Interviewer: The target is 2-amino-4-hydroxy-6-hydroxymethyldihydropteridine pyrophosphokinase from Acidobacteriota.

Target sequence: MYKDVYLSLGSNLGDRTANLNRAISGLGELGQVVAVSSFYETEPMGFAAQPWFLNCAVKLGTEKMPKQLLSVVLDLEQQMGRRRVQKDGPRIIDIDILLFGNSIIDTKGLVVPHPAMHQRRFVLEPLAEIAAEVRHPVFKRTVRELRDALPPGQSVKRIEHSSPRMNVEQRK

Starting minibinder: EDVEFESPDPNTLRDLLQVFRIGMRWFRRYVEEYREYRREGDEERARMARREARRFMIMFMRIFLESLREYLRRQ

The predicted pose of the binder on its target:
Amino acid sequence: MYKDVYLSLGSNLGDRTANLNRAISGLGELGQVVAVSSFYETEPMGFAAQPWFLNCAVKLGTEKMPKQLLSVVLDLEQQMGRRRVQKDGPRIIDIDILLFGNSIIDTKGLVVPHPAMHQRRFVLEPLAEIAAEVRHPVFKRTVRELRDALPPGQSVKRIEHSSPRMNVEQRK
Amino acid sequence: EDVEFESPDPNTLRDLLQVFRIGMRWFRRYVEEYREYRREGDEERARMARREARRFMIMFMRIFLESLREYLRRQ
């Protein structure tokens, strides 16, 4: 069954723009990339001295089952050289499944909706650019409403014209 | 113990209870994250994780109780 899936991508190690673009291209081999948000520069959480992130959101159309999609996403991360030396430390690429249609999934290894997305400005700002009206199936709030409910804090700044915005609507 | 459903219906008690169970599992995950930071001595991240867990619970319970009231009104 075809589903719209929303993913968050992040990078704060190496060439962050190239890493995001490579991940987006990789996702295009796993499904249909329908929309990609702008890239956002975002402040790392906590006191750890880390480079700032580039983040974006991706809308992916797929017929894969949730666990199948998770598996190929994890493979993509590994191909790109993801290593976690330290919890929450710098990484070449991080790909999180945020929403999988209206599904609610709580299994070993996969929790959908992502259980922290509603608290993360670096997730909700890019996601609202491409999916503002999509409802969170647990909170019954739109992405825009969740973003607007966030307390002030984390710096999240859109980078206009700093990387290609792909219009990947059907062109075949 | 695994839970997976495609589209919760707030008009059935079964789906309301499953949403509640999911919310409680998420809360437990936040509490475990807090405890992990405490064990690592990362007090700043522990405070942030506790604050995030509290915010989640407040928002979730408000929305769940609203859904439950709506269900009861239709009985």

All structures and outcomes here are computed predictions rather than measurements, and real binding may differ.

The first step is R55A, in the binder's second helix, where Arg55 rests against target Pro151. Would the binder be predicted to hold on more firmly?

Designer: No, about as firmly as before, so the starting design remains the parent, the best so far on which each step builds. Ala55 only grazes target Gln119, and the Pro151 contact appears dispensable.

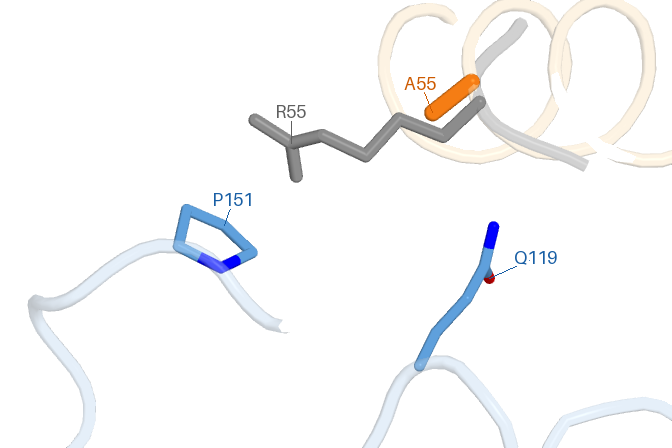
R55A beside target Gln119 and Pro151, with the old side chain gray, the new one orange and target residues blue. In every panel, a dashed line is a polar contact in that particular model; the text goes by what most predictions agree on, which may be fewer bonds.

Interviewer: A53V changes a second-helix alanine with no lasting target contact. Which is predicted to bind more tightly, variant or parent?

Designer: Neither; they look equivalent, and the parent stays. Val53 doesn't engage the target either, though binder Glu4 picks up a contact with target Thr107.

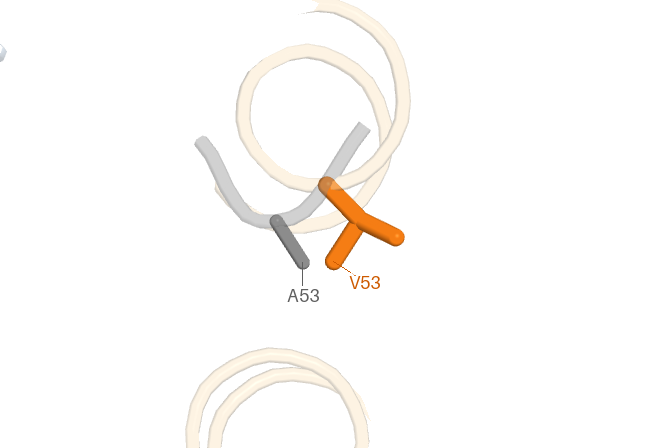
A53V, with no target residue close enough to draw.

Interviewer: Arg25, in the first helix, lies against target Asp106, forming a salt bridge and a hydrogen bond to its backbone. What would you anticipate from R25K?

Designer: Essentially no change in predicted binding, so Arg25 stays. Lys25 loses the hydrogen bond but keeps the packing and salt bridge, suggesting that a positive charge is enough here.

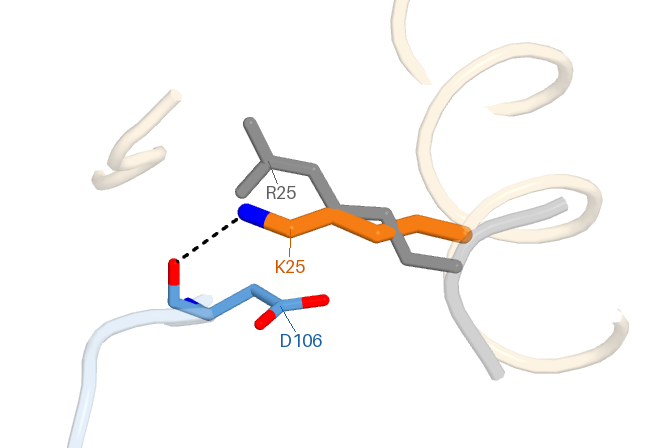
R25K beside target Asp106.

Interviewer: Glu6, on the binder's strand, makes a salt bridge with target Lys3 and pairs backbones with target Ser103. Is E6S likely to hurt?

Designer: No, the modelled interaction stays about the same, and the parent is kept. Ser6 only brushes target Lys3, Asn102 and Ser103, while binder Arg45 gains contact with target Phe47. The salt bridge seems not to be essential.

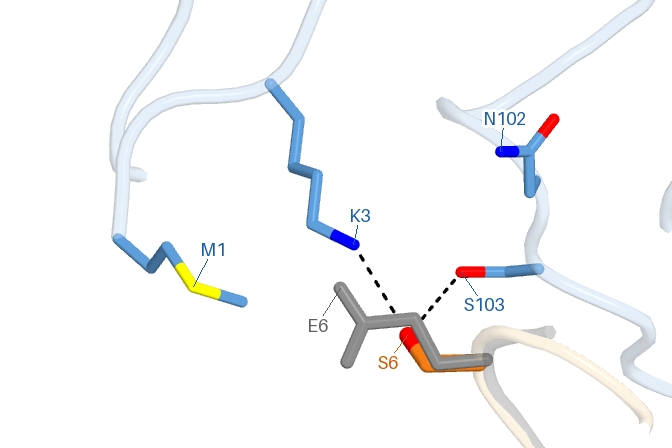
E6S with target Lys3, Asn102 and Ser103.

Interviewer: Phe56, in the second helix, sits against target His118 and Phe139. Does F56W improve or worsen predicted binding?

Designer: It worsens it, so Phe56 stays. The binder can no longer be placed reliably, leaving no new contacts to read. My inference is that tryptophan's larger ring doesn't fit the space.

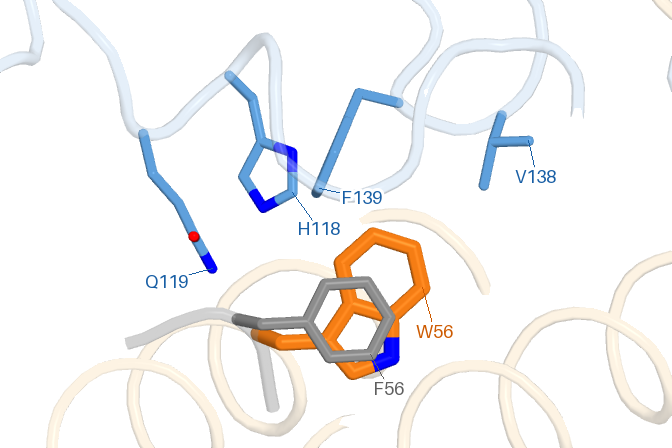
F56W among target His118, Gln119, Val138 and Phe139.

Interviewer: Ile22, in the first helix, meets target Ile104. With I22T, would you expect a firmer hold?

Designer: No, a far weaker one is predicted, and the mutation is dropped. The bound arrangement is again uncertain. Threonine shrinks the side chain and introduces a hydroxyl, which probably suits the hydrophobic Ile104 poorly.

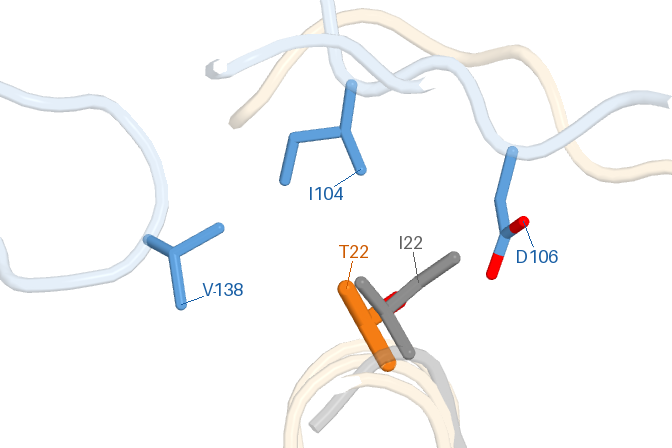
I22T with target Ile104, Asp106 and Val138.

Interviewer: E6K reverses the charge of the strand glutamate that pairs with target Lys3. Does variant or parent bind more tightly in the prediction?

Designer: The parent does, and it stays. Lys6 keeps the backbone hydrogen bond with target Ser103 but loses the salt bridge. Serine lost that bridge harmlessly, so the likelier problem is placing a positive charge near target Lys3.

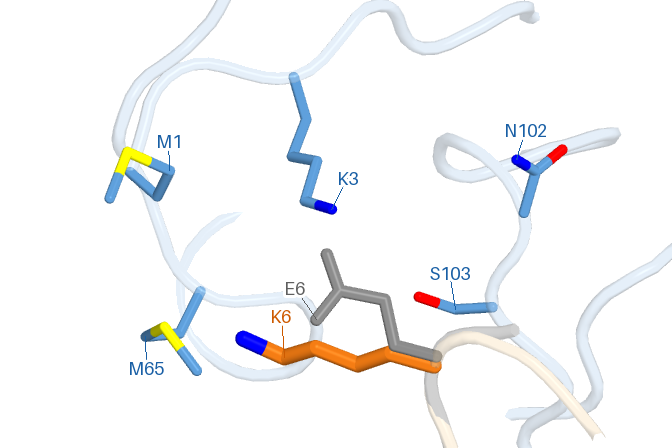
E6K with target Lys3, Asn102 and Ser103.

Interviewer: Val19, in the first helix, only just reaches target Ile104. What outcome would you anticipate for V19R?

Designer: An improvement in predicted binding, making this the new parent. Arg19 hydrogen-bonds to the backbone of target Val138 and lies along Lys140. Its length and hydrogen-bond donors probably let it engage a loop that valine couldn't. Nearby, binder Glu6 adds contacts with target Ser103, and binder Ser7 replaces Pro8 against target Ile104.

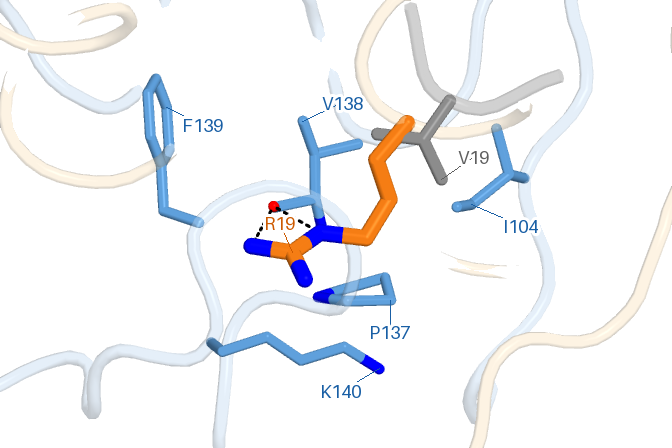
V19R with target Ile104 and Pro137 through Lys140.

Interviewer: Ile63, in the second helix, touches target Phe139 and Arg141. Is I63V likely to hurt?

Designer: No, it is predicted to help, and it joins V19R in the parent. Val63 touches the same residues, so the contacts don't explain the gain. Perhaps the smaller side chain settles more easily.

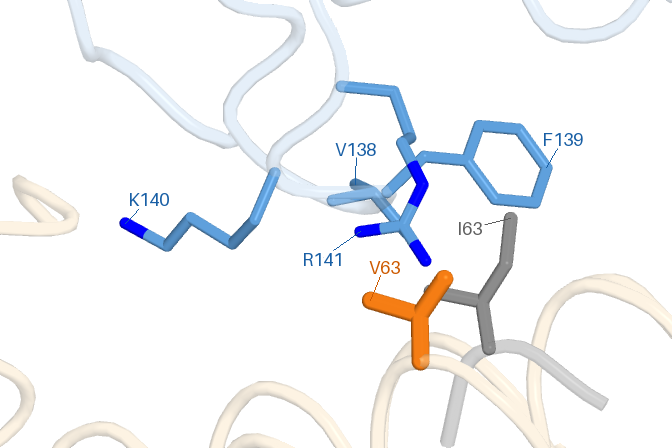
I63V beside target Val138 through Arg141.

Interviewer: Met59, one helical turn away, also contacts target Phe139. Can you tell me whether M59F improves or worsens predicted binding?

Designer: Neither; the prediction looks neutral, and Met59 stays. Phe59 reaches target His118 and Leu146 as well as Phe139. Binder Arg25 regains its hydrogen bond to the target Asp106 backbone, while binder Glu52 loses its packing against target Gln119. Touching more residues need not mean a better fit.

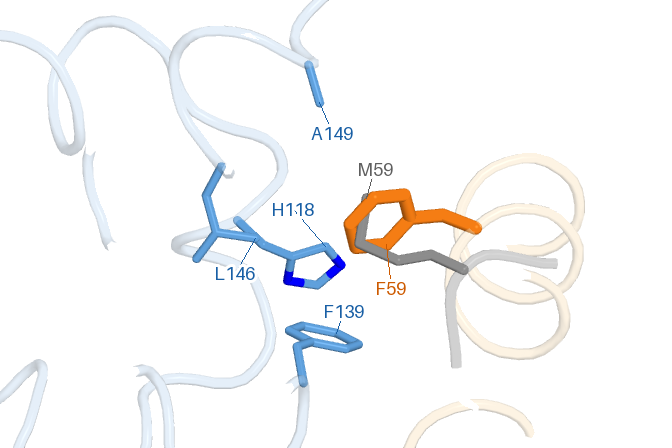
M59F among target His118, Phe139, Leu146 and Ala149.

Interviewer: Next is I22V+M48R. Binder Ile22 now contacts target Ile104 and Asp106, while Met48, in the second helix, has no stable partner on the target. Would the pair give a firmer predicted hold?

Designer: Yes, and both mutations enter the parent. Val22 keeps the Ile104 contact, and Arg48 skims target Met45. Binder Arg25 gains the hydrogen bond to target Asp106's backbone, and binder Tyr30 loses one to target Gln119. Neither mutation can be credited alone. Still, valine is about threonine's size, which suggests that polarity was the trouble with I22T.

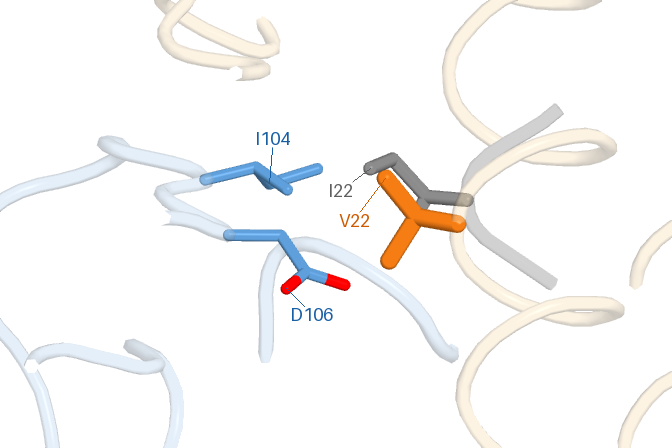
I22V beside target Ile104 and Asp106.

Interviewer: Ser7, in the loop after the binder's strand, now touches target Ile104 and Pro137 and hydrogen-bonds with target Asn102, Pro137 and Lys140. What would you expect from S7A?

Designer: A large decline in predicted binding, so Ser7 stays. Ala7 keeps the Asn102 backbone bond and the Ile104 contact but loses Pro137 and Lys140. Among other losses, binder Pro8 no longer bonds to Lys140, whose positive charge now sits close to binder Arg19. The serine hydroxyl probably organizes this whole network.

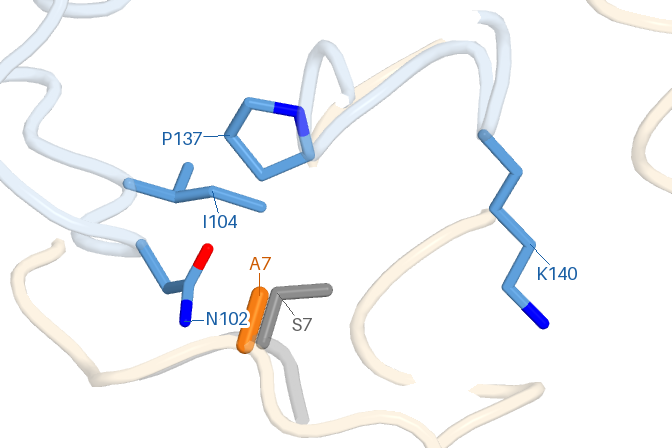
S7A with target Asn102, Ile104, Pro137 and Lys140.

Interviewer: Ser67, in the second helix, makes only glancing contact with target Lys140. Is S67N likely to do harm?

Designer: Yes, predicted binding is far worse, and the parent stays. Asn67 also just brushes Lys140, but that lysine loses its hydrogen bonds with binder Ser7 and Pro8 and ends up near the like charge of binder Arg19. The larger side chain may nudge it out of position.

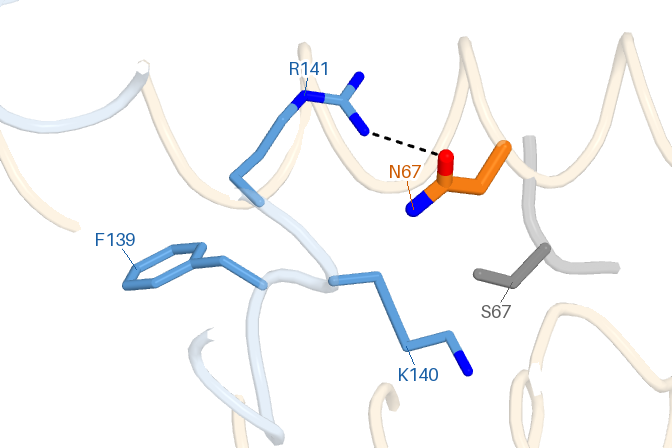
S67N beside target Phe139, Lys140 and Arg141.

Interviewer: Binder Arg19 bonds to the target Val138 backbone and rests along Lys140. Does R19K improve or worsen binding?

Designer: It worsens the prediction greatly, so Arg19 stays. Lys19 contacts target Ile104 and bonds to the Pro137 backbone instead, with its charge near Lys140. That target lysine gains contacts with binder Val63 and Ser67 but again loses its bonds to Ser7 and Pro8. Arginine's broad, branched tip seems to offer a geometry that charge alone can't replace.

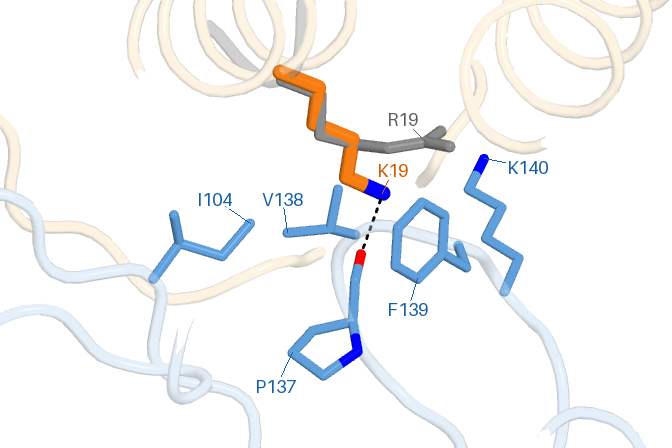
R19K with target Ile104 and Pro137 through Lys140.

Interviewer: R54L replaces a second-helix arginine that makes no consistent target contact. Which should bind more tightly, variant or parent?

Designer: They are predicted to be equivalent, and the parent stays. Leu54 doesn't engage the target either. Binder Phe56 loses contact with target His118, at no apparent cost.

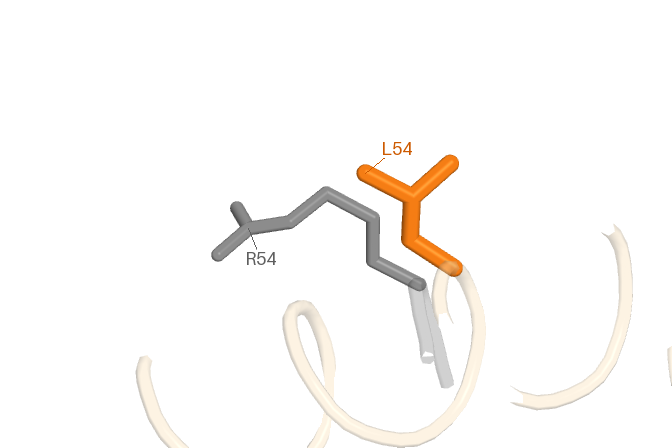
R54L, with no target residue near enough to show.

Interviewer: Pro8, in the binder's loop, hydrogen-bonds through its backbone to target Lys140. What do you anticipate for P8D?

Designer: Essentially no predicted change, so Pro8 stays. Asp8 bonds to target Asn102 instead. Binder Ser7 loses some bonds and Asp9 its salt bridge with Lys140, while binder Pro10 and Arg19 gain packing. Ser7's side chain still bonds to Lys140, which may be why this rearrangement is tolerated.

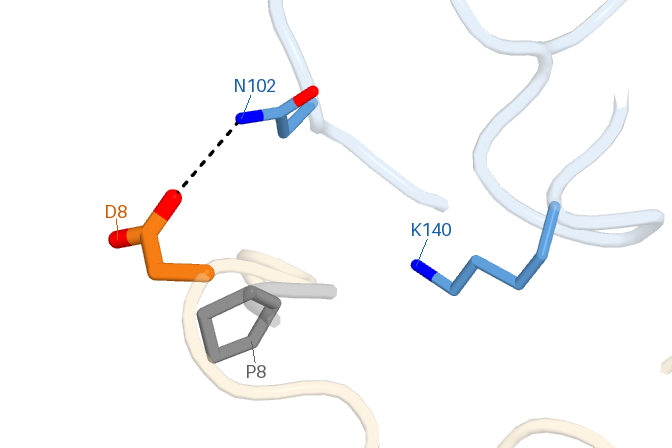
P8D with target Asn102 and Lys140.

Interviewer: Which design comes out best overall?

Designer: The one carrying V19R+I22V+M48R+I63V. It is predicted to bind far better than the start, with a confidently modelled interface.

Final sequence: EDVEFESPDPNTLRDLLQRFRVGMRWFRRYVEEYREYRREGDEERARRARREARRFMIMFMRVFLESLREYLRRQ

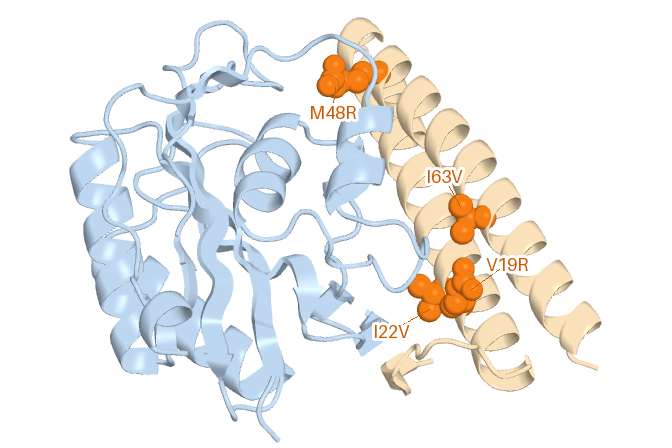
The final complex, with the target pale blue, the binder pale orange and side chains that differ from the start as orange spheres.

Interviewer: So what does this target want from a binder?

Designer: The predictions favor a strand whose Val3 and Phe5 pair backbones with target Asp106 and Ile104, beside a hydrophobic helical face. Binder Trp26 covers target Val111, Pro113, Pro115, His136 and Val138, while Phe56, Met59, Phe60 and Val63 surround target Phe139. Binder Arg25 and Arg29 form salt bridges with target Asp106, as Glu66 does with target Arg141. Several of these positions are never mutated, so their importance is inferred from contacts alone.

They also favor a nonpolar residue at binder position 22, valine over isoleucine at 63, and a precise polar arrangement around target Lys140: serine at 7, arginine at 19 and a small serine at 67. Binder positions 8, 25, 53, 54, 55 and 59 tolerate the mutations tried. The changes to avoid are a positive charge at 6, a polar group at 22, a bigger ring at 56, and anything that separates binder Ser7's hydroxyl from target Lys140.